# Editing an antibody Fv against a DUF4440 protein

The target is a DUF4440 domain-containing protein from Geodermatophilaceae.

Target sequence: MSDDVVAEVLAAEDRRYEALLGPDLPALERLFHDRLSYAHSSGVRDTKAEYLAKIENGYYDYSRLDHPVERVDVLGDTAVVVGRMDADLLVEGTPKTLDVLALAVWTRDTGEWQLLAYASTPLPASTPLPRG

Starting Fv, with each chain numbered sequentially: VH: EVQLVQSGAEVKKPGASVKVSCKASGYTFTAFVMHWVRQAPGQGLEWMGRIFVLSQRTNYAQKFQGRVTMTRDTSISTAYMELSRLRSDDTAVYYCARGLGDYWGQGTLVTVSS VL: QSVLTQPPSVSEAPRQRVTISCSGSSSDMGYTSVHWYQQLPGKAPKLLIYYNKLRPAGVSDRFSGSKSGTSASLAISGLQSEDEADYYCAAWDGTTNDKVFGGGTKLTVL

This is the structural model for those sequences.
Amino acid sequence: MSDDVVAEVLAAEDRRYEALLGPDLPALERLFHDRLSYAHSSGVRDTKAEYLAKIENGYYDYSRLDHPVERVDVLGDTAVVVGRMDADLLVEGTPKTLDVLALAVWTRDTGEWQLLAYASTPLPASTPLPRG
Amino acid sequence: EVQLVQSGAEVKKPGASVKVSCKASGYTFTAFVMHWVRQAPGQGLEWMGRIFVLSQRTNYAQKFQGRVTMTRDTSISTAYMELSRLRSDDTAVYYCARGLGDYWGQGTLVTVSS
Amino acid sequence: QSVLTQPPSVSEAPRQRVTISCSGSSSDMGYTSVHWYQQLPGKAPKLLIYYNKLRPAGVSDRFSGSKSGTSASLAISGLQSEDEADYYCAAWDGTTNDKVFGGGTKLTVL
Repeated sequence: MSDDVVAEVLAAEDRRYEALLGPDLPALERLFHDRLSYAHSSGVRDTKAEYLAKIENGYYDYSRLDHPVERVDVLGDTAVVVGRMDADLLVEGTPKTLDVLALAVWTRDTGEWQLLAYASTPLPASTPLPRG
Repeated sequence: EVQLVQSGAEVKKPGASVKVSCKASGYTFTAFVMHWVRQAPGQGLEWMGRIFVLSQRTNYAQKFQGRVTMTRDTSISTAYMELSRLRSDDTAVYYCARGLGDYWGQGTLVTVSS
Repeated sequence: QSVLTQPPSVSEAPRQRVTISCSGSSSDMGYTSVHWYQQLPGKAPKLLIYYNKLRPAGVSDRFSGSKSGTSASLAISGLQSEDEADYYCAAWDGTTNDKVFGGGTKLTVL
């Protein structure tokens, strides 16, 4: 039972990151809870409508999103996804590379898994290892 | 002051192509998506597609897939829309619009007649 | 492809309130946000409302938007002759990922 729920939450996570790359705005609207609070690594916090407007405007233009999951905690109709996000994007036309600790909170209070909250913590810059 | 200034009206024969330009000023051109929307005489608005200006990624409306190309030249802050294999029902005013459509160009009339 | 249906025309007296409806043909419209544009005669369109109810800077609070289920509304209070225009709703189609406009509503202020 919890394994099935974990799989559903992870599918929603995968679909969210895929939709950001499109961008697939209708999919994101379905995946985002109306009460979404999205805290960016810059310290900016967006509501659902504010974040969607920025994606639609091209203010955020994601080109690569890796999102390894470290842990999923399911508590009733709420799930907490602990992981990382490694991203390439444009922010207001400026290239950025992000490497952050990612905390995502999902809920099923509407009957579908929807992202209720997201927060990211930037990781310190590090020297990449050479590819072997 | 944000401005989008489009190229002048054009008259084309069926089967030809048209390329409309949209010169942006007063904002960071590469920070916004540019949309193209047309309006046939006496008709409503019809979305043609969009371009992410810096990355050059495009999404075209299904109706125009294979006939429309959207490009840009960041050195002169100008977006372009080219429509090929023109037909008489492509006669319309063609608009560029920034992002969510807070600013629009003045429109370019393209007339397709034999 | 989704169809956004608007009444072809509405009319109302000066200083009164009018609403313009926009309805979708599918249940997916329950998740899809609606944007509203004003087009004055001979002019390019102008954004009035985005994401159902947000107003861009410079748009009067006489304009308001709402959405319930697959139906959205634009309300204009304190009608002025300058409000005579065509009004379009727009939304993204969940199947094609095309942006779709409604057919437009001509507002007459009598």

All structures and outcomes here are computed from models of the binding interface, not measured.

## 1. Light-chain Ser33

The starting design is the current lead. What does arginine in place of light-chain Ser33, in CDR-L1, do to it?

Prediction: The edit is far inferior by the score and is discarded. Serine hydrogen-bonds to target Glu29 through both backbone and side chain, while the arginine variant cannot be placed reliably on the target. The long side chain may not fit here, although there are no dependable contacts to confirm this.

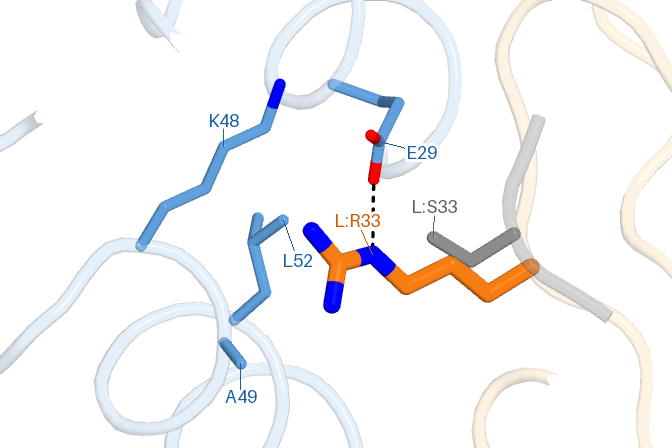
Arginine (orange) in place of light-chain Ser33 (gray), with target Glu29, Lys48, Ala49 and Leu52 (blue). In every panel, a dashed line is a polar contact in that particular model; the text goes by what most predictions agree on, which may be fewer bonds.

## 2. Heavy-chain Arg50

How does leucine fare in place of heavy-chain Arg50, in CDR-H2?

Prediction: It is expected to reduce affinity, so arginine stays. Arg50 only grazes target Pro23, Leu25 and Glu56. Leucine makes no lasting contact, and heavy-chain Leu54 also loses its packing on target Gly93. Arginine's reach, or its positive charge near Glu56, may matter more than its light contacts suggest.

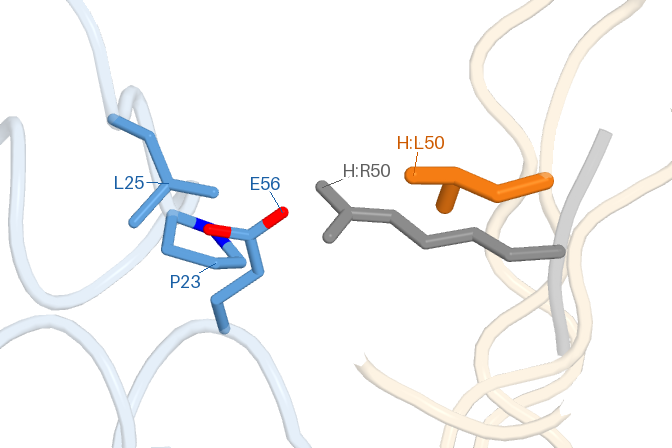
Leucine in place of heavy-chain Arg50, with target Pro23, Leu25 and Glu56.

## 3. Light-chain Tyr50

What follows from histidine in place of light-chain Tyr50, a framework residue?

Prediction: The score is essentially unchanged, and the current lead keeps tyrosine. Tyr50 rests against Ala53 in a target helix, which the smaller histidine ring scarcely reaches. Close packing between these positions appears to contribute little.

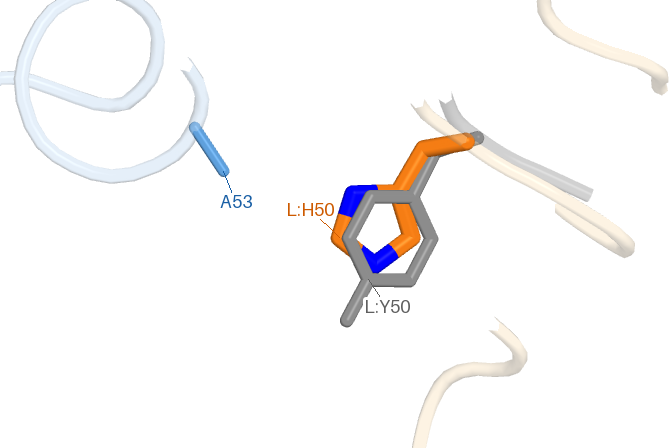
Histidine in place of light-chain Tyr50, with target Ala53.

## 4. Heavy-chain Gly99

What happens with tyrosine in place of heavy-chain Gly99, in CDR-H3?

Prediction: A large reduction in affinity is expected, and glycine is retained. Gly99 lightly touches target Asn57, but with tyrosine no trustworthy bound arrangement emerges. The ring may lack room, or the loop may need a backbone shape that glycine adopts more easily.

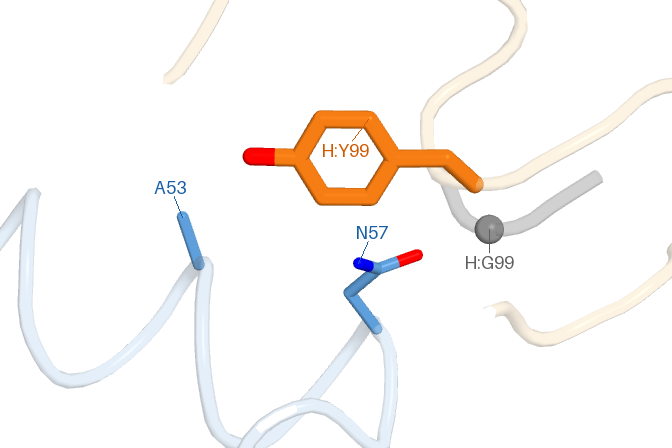
Tyrosine in place of heavy-chain Gly99, with target Ala53 and Asn57.

## 5. Heavy-chain Val33

How does proline in place of heavy-chain Val33, in CDR-H1, compare with the current lead?

Prediction: The two are about level by the score, and valine stays. Val33 packs against target Asn57 and shares a backbone-to-backbone hydrogen bond with it. Proline, which has no amide hydrogen, keeps only the packing, and heavy-chain Leu54 stops packing on target Gly93. The contacts do not explain why these losses cost so little.

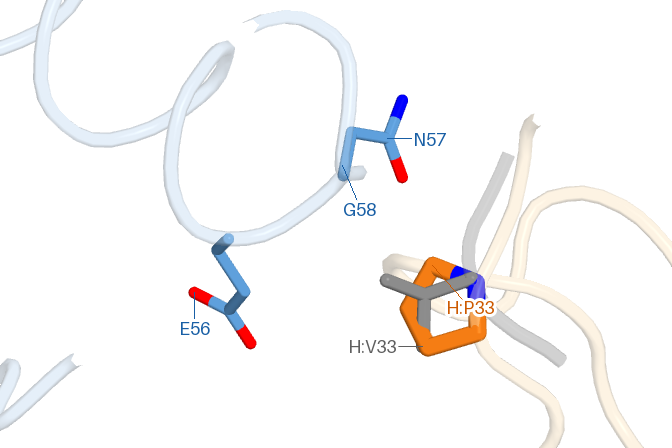
Proline in place of heavy-chain Val33, with target Glu56, Asn57 and Gly58.

## 6. Heavy-chain Leu100

What is the effect of isoleucine in place of heavy-chain Leu100, in CDR-H3?

Prediction: Affinity is expected to hold steady, and the edit is not adopted. Leucine lies against target Ala53, Glu56 and Asn57, and its backbone hydrogen-bonds to Asn57. Isoleucine preserves that bond and the Glu56 packing, which seems sufficient for a hydrophobic side chain of the same size.

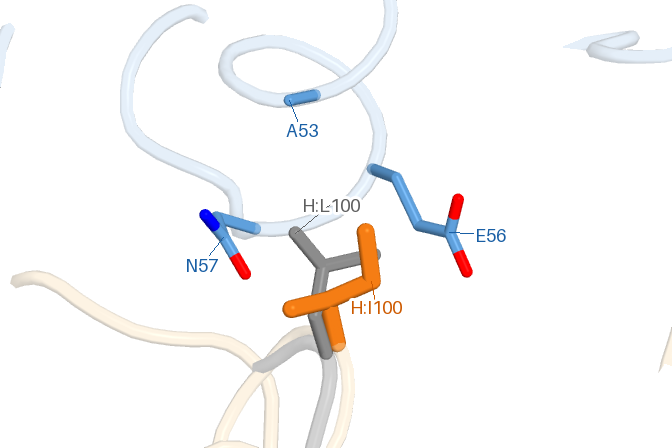
Isoleucine in place of heavy-chain Leu100, with target Ala53, Glu56 and Asn57.

## 7. Light-chain Pro56

What comes of alanine in place of light-chain Pro56, in CDR-L2?

Prediction: The score hardly moves, so proline remains. Neither residue makes a consistent contact with the target. Elsewhere, heavy-chain Phe32 loses its packing against target Asn57, suggesting that this contact alone carries little weight.

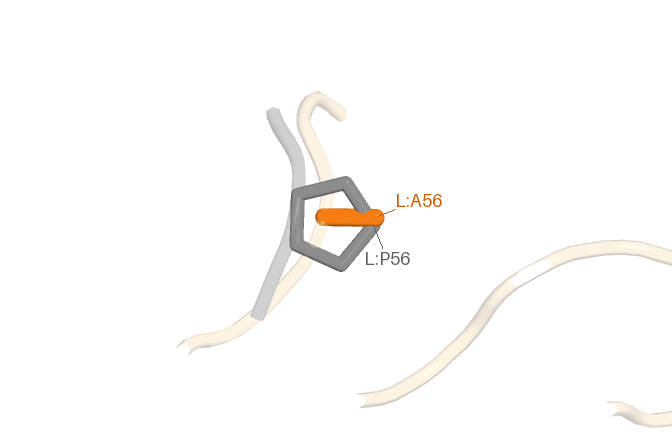
Alanine in place of light-chain Pro56, with no target residue near enough to draw.

## 8. Heavy-chain Leu100

How does the design respond to threonine in place of heavy-chain Leu100?

Prediction: It becomes inferior by the score, and leucine is kept. Threonine retains the backbone bond to target Asn57 and the packing on Glu56, but no longer packs on Ala53 or Asn57. Heavy-chain Phe32 also loses its Asn57 contact. Isoleucine makes the same direct contacts without penalty, so threonine's smaller size and polar hydroxyl are plausible causes.

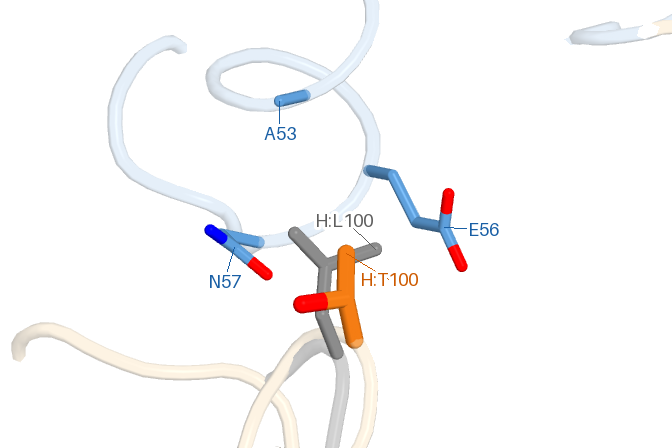
Threonine in place of heavy-chain Leu100, with target Ala53, Glu56 and Asn57.

## 9. Heavy-chain Leu100

What about alanine in place of heavy-chain Leu100?

Prediction: This edit is expected to reduce affinity and is set aside. The backbone bond to target Asn57 survives, but all of leucine's packing disappears, as does that of heavy-chain Phe32 on Asn57. Together, the variants at this position suggest a need for a sizeable hydrophobic side chain against the target helix.

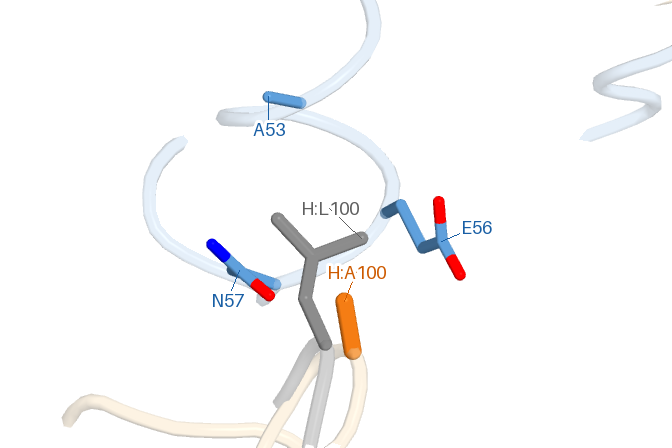
Alanine in place of heavy-chain Leu100, with target Ala53, Glu56 and Asn57.

## 10. Heavy-chain Phe52

Where does leucine in place of heavy-chain Phe52, in CDR-H2, leave the design?

Prediction: By the score it is inferior to the current lead, which stands. Phenylalanine packs against Pro23 in a target loop, whereas leucine contacts both Pro23 and Asp61. Aromatic faces pair well with proline rings, and the added contact may not make up for losing that fit.

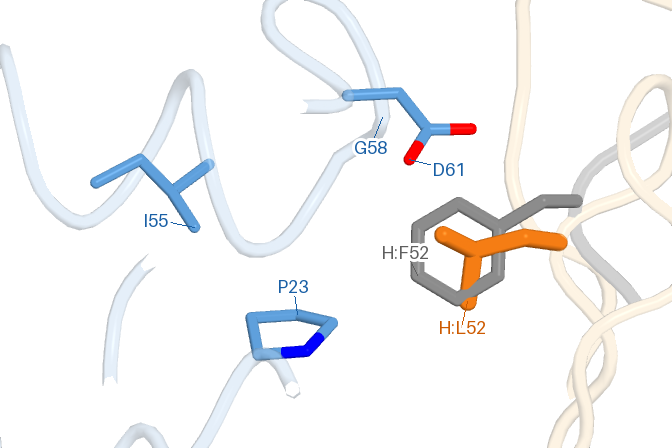
Leucine in place of heavy-chain Phe52, with target Pro23, Ile55, Gly58 and Asp61.

## 11. Light-chain Tyr31

What results from glycine in place of light-chain Tyr31, in CDR-L1?

Prediction: Expected affinity is about the same, and tyrosine stays. Tyr31 leans on target Arg30 and hydrogen-bonds to Glu112, while glycine merely brushes Pro26, Glu29 and Arg30. The tyrosine's contacts appear dispensable, though the contacts themselves do not reveal why.

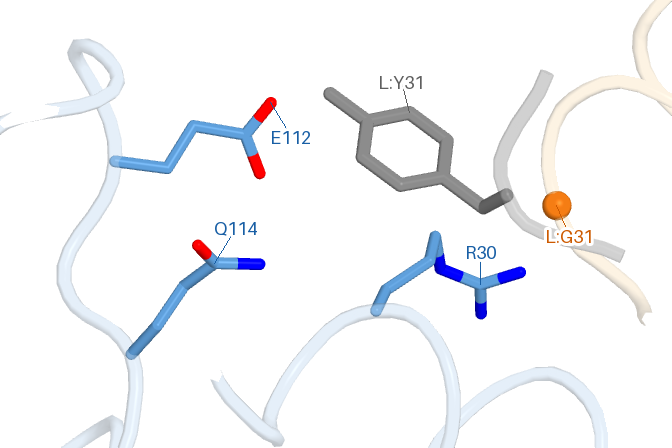
Glycine in place of light-chain Tyr31, with target Arg30, Glu112 and Gln114.

## 12. Heavy-chain Phe52

How does asparagine perform in place of heavy-chain Phe52?

Prediction: The variant is inferior by the score, so phenylalanine remains. Asparagine exchanges the packing on target Pro23 for a hydrogen bond to Asp61. Such a bond must compete with water, and the leucine result also points to the value of an aromatic ring here.

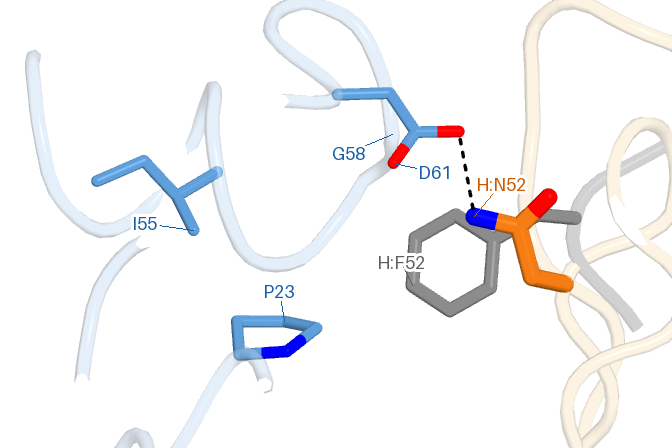
Asparagine in place of heavy-chain Phe52, with target Pro23, Ile55, Gly58 and Asp61.

## 13. Light-chain Ser33

What does leucine in place of light-chain Ser33 do?

Prediction: Reduced affinity is expected, and serine is retained. Leucine keeps the backbone bond to target Glu29 but replaces the side-chain bond with packing. Heavy-chain Arg50 and light-chain Tyr51 gain hydrogen bonds to the target backbone at Pro23 and Ala53, respectively, while light-chain Tyr50 loses its Ala53 packing. Given the arginine result as well, a small hydrogen-bond donor seems to suit Glu29.

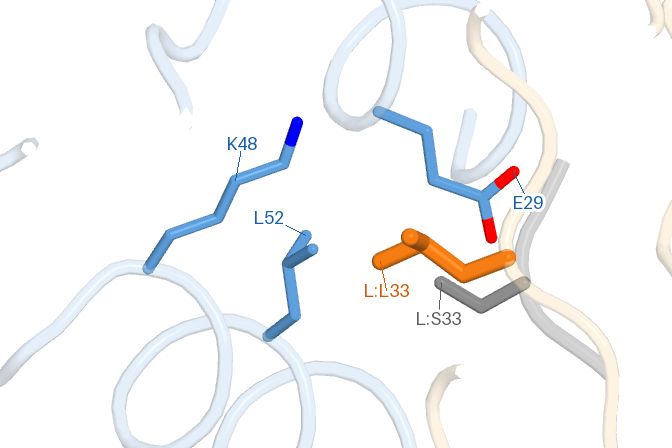
Leucine in place of light-chain Ser33, with target Glu29, Lys48 and Leu52.

## 14. Heavy-chain Arg57

What is the outcome of glycine in place of heavy-chain Arg57, in CDR-H2?

Prediction: Glycine is inferior by the score and is not carried forward. Arginine hydrogen-bonds to the target backbone at Leu21 and Gly22 and forms a salt bridge with Asp61. Glycine keeps none of this. The site probably favors a long, positive side chain that can serve carbonyls and a carboxylate at once.

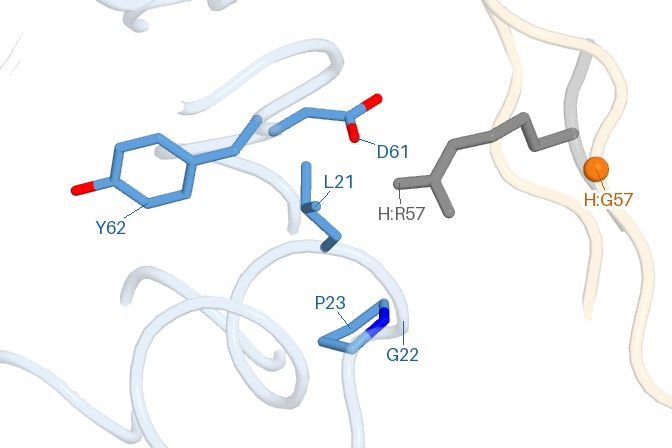
Glycine in place of heavy-chain Arg57, with target Leu21, Gly22, Pro23, Asp61 and Tyr62.

## 15. Heavy-chain Leu54

How does asparagine fare in place of heavy-chain Leu54, in CDR-H2?

Prediction: It is expected to enhance affinity, and this variant becomes the current lead. Leucine packs against target Leu90 and Gly93. Asparagine still packs on Leu90 and now hydrogen-bonds to the Gly93 backbone. The gain could come from that bond or from removing hydrophobic bulk beside a loop's polar backbone.

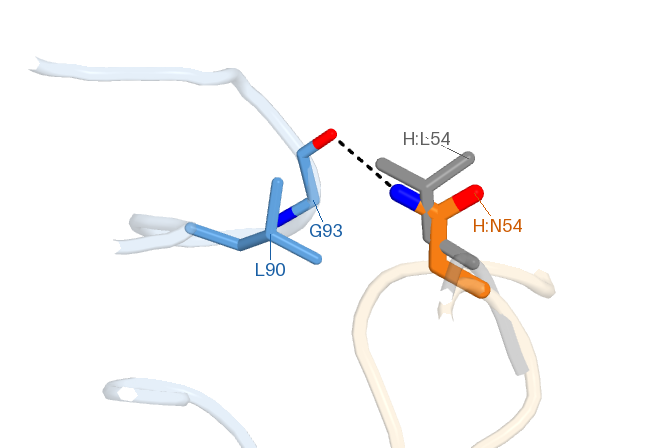
Asparagine in place of heavy-chain Leu54, with target Leu90 and Gly93.

## 16. Light-chain Thr32

With heavy-chain Asn54 carried forward, what follows from valine in place of light-chain Thr32, in CDR-L1?

Prediction: The designs are comparable by the score, so threonine stays. Thr32 makes only glancing contact with target Glu29, while the similarly shaped but nonpolar valine settles against Pro26. This small hydrophobic contact apparently brings no net benefit.

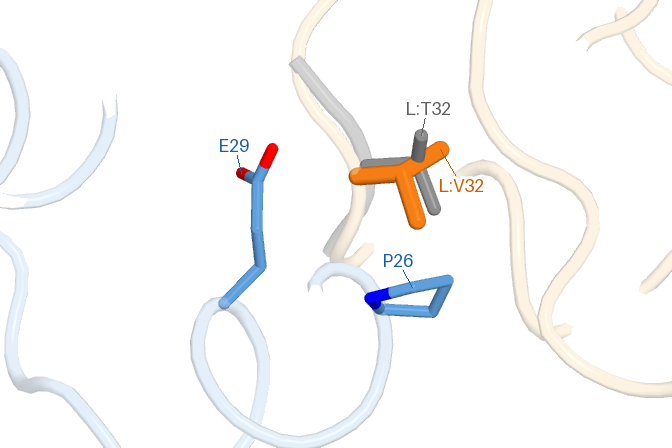
Valine in place of light-chain Thr32, with target Pro26 and Glu29.

## 17. Heavy-chain Asn54

What happens with glycine in place of heavy-chain Asn54?

Prediction: The variant is superior by the score and becomes the current lead. Glycine gives up the hydrogen bond to target Gly93, and the packing on Leu90 fades to a light touch. Elsewhere, heavy-chain Phe52 gains packing on target Gly58 and Asp61, and light-chain His35 on target Glu56. The Gly93 bond is evidently unnecessary, and a smaller, more flexible residue may let the rest of the interface sit closer.

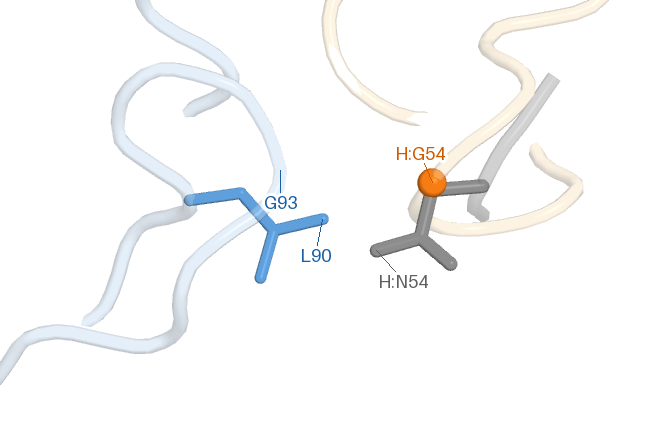
Glycine in place of heavy-chain Asn54, with target Leu90 and Gly93.

## The resulting design

The best design overall differs from the start only by glycine in place of heavy-chain Leu54, and it is far superior to the start by the score.

Final sequence: VH: EVQLVQSGAEVKKPGASVKVSCKASGYTFTAFVMHWVRQAPGQGLEWMGRIFVGSQRTNYAQKFQGRVTMTRDTSISTAYMELSRLRSDDTAVYYCARGLGDYWGQGTLVTVSS VL: QSVLTQPPSVSEAPRQRVTISCSGSSSDMGYTSVHWYQQLPGKAPKLLIYYNKLRPAGVSDRFSGSKSGTSASLAISGLQSEDEADYYCAAWDGTTNDKVFGGGTKLTVL

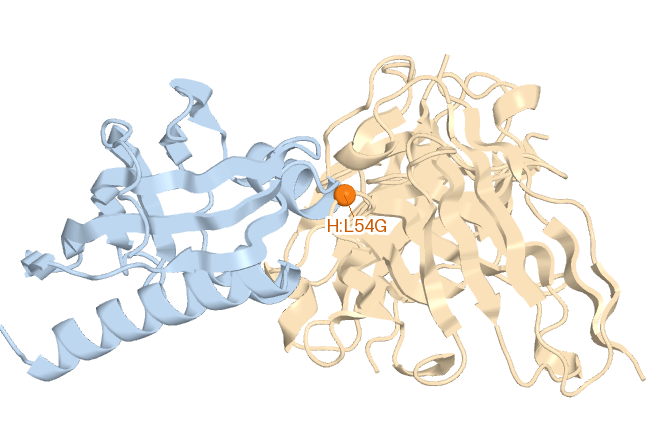
The whole final complex, with the target pale blue, the binder pale orange and the edited heavy-chain position 54 as orange spheres.

## What this target wants from a binder

In CDR-H2, the predictions favor an aromatic ring at heavy-chain position 52 against target Pro23, and arginine at 57 to reach target Leu21, Gly22 and Asp61. They also prefer arginine to leucine at heavy-chain 50, and minimal bulk at 54, where glycine outranks asparagine and asparagine outranks leucine.

Against the target helix bearing Glu56 and Asn57, they favor glycine at heavy-chain 99 and leucine or isoleucine at 100. Beside target Glu29, they favor the small hydroxyl side chain of light-chain Ser33. In the final model, light-chain His35, Tyr51 and Trp92 hydrogen-bond to target Glu56, and light-chain Lys99 forms a salt bridge with it. This cluster looks central, but no trial edits it.

The predictions argue most strongly against arginine at light-chain 33 and tyrosine at heavy-chain 99. They also disfavor leucine at light-chain 33 and, in the heavy chain, shrinking Leu100 or giving up the ring of Phe52 or the side chain of Arg57. Light-chain positions 31, 32, 50 and 56 and heavy-chain 33 each tolerate the edit tried, with no predicted gain.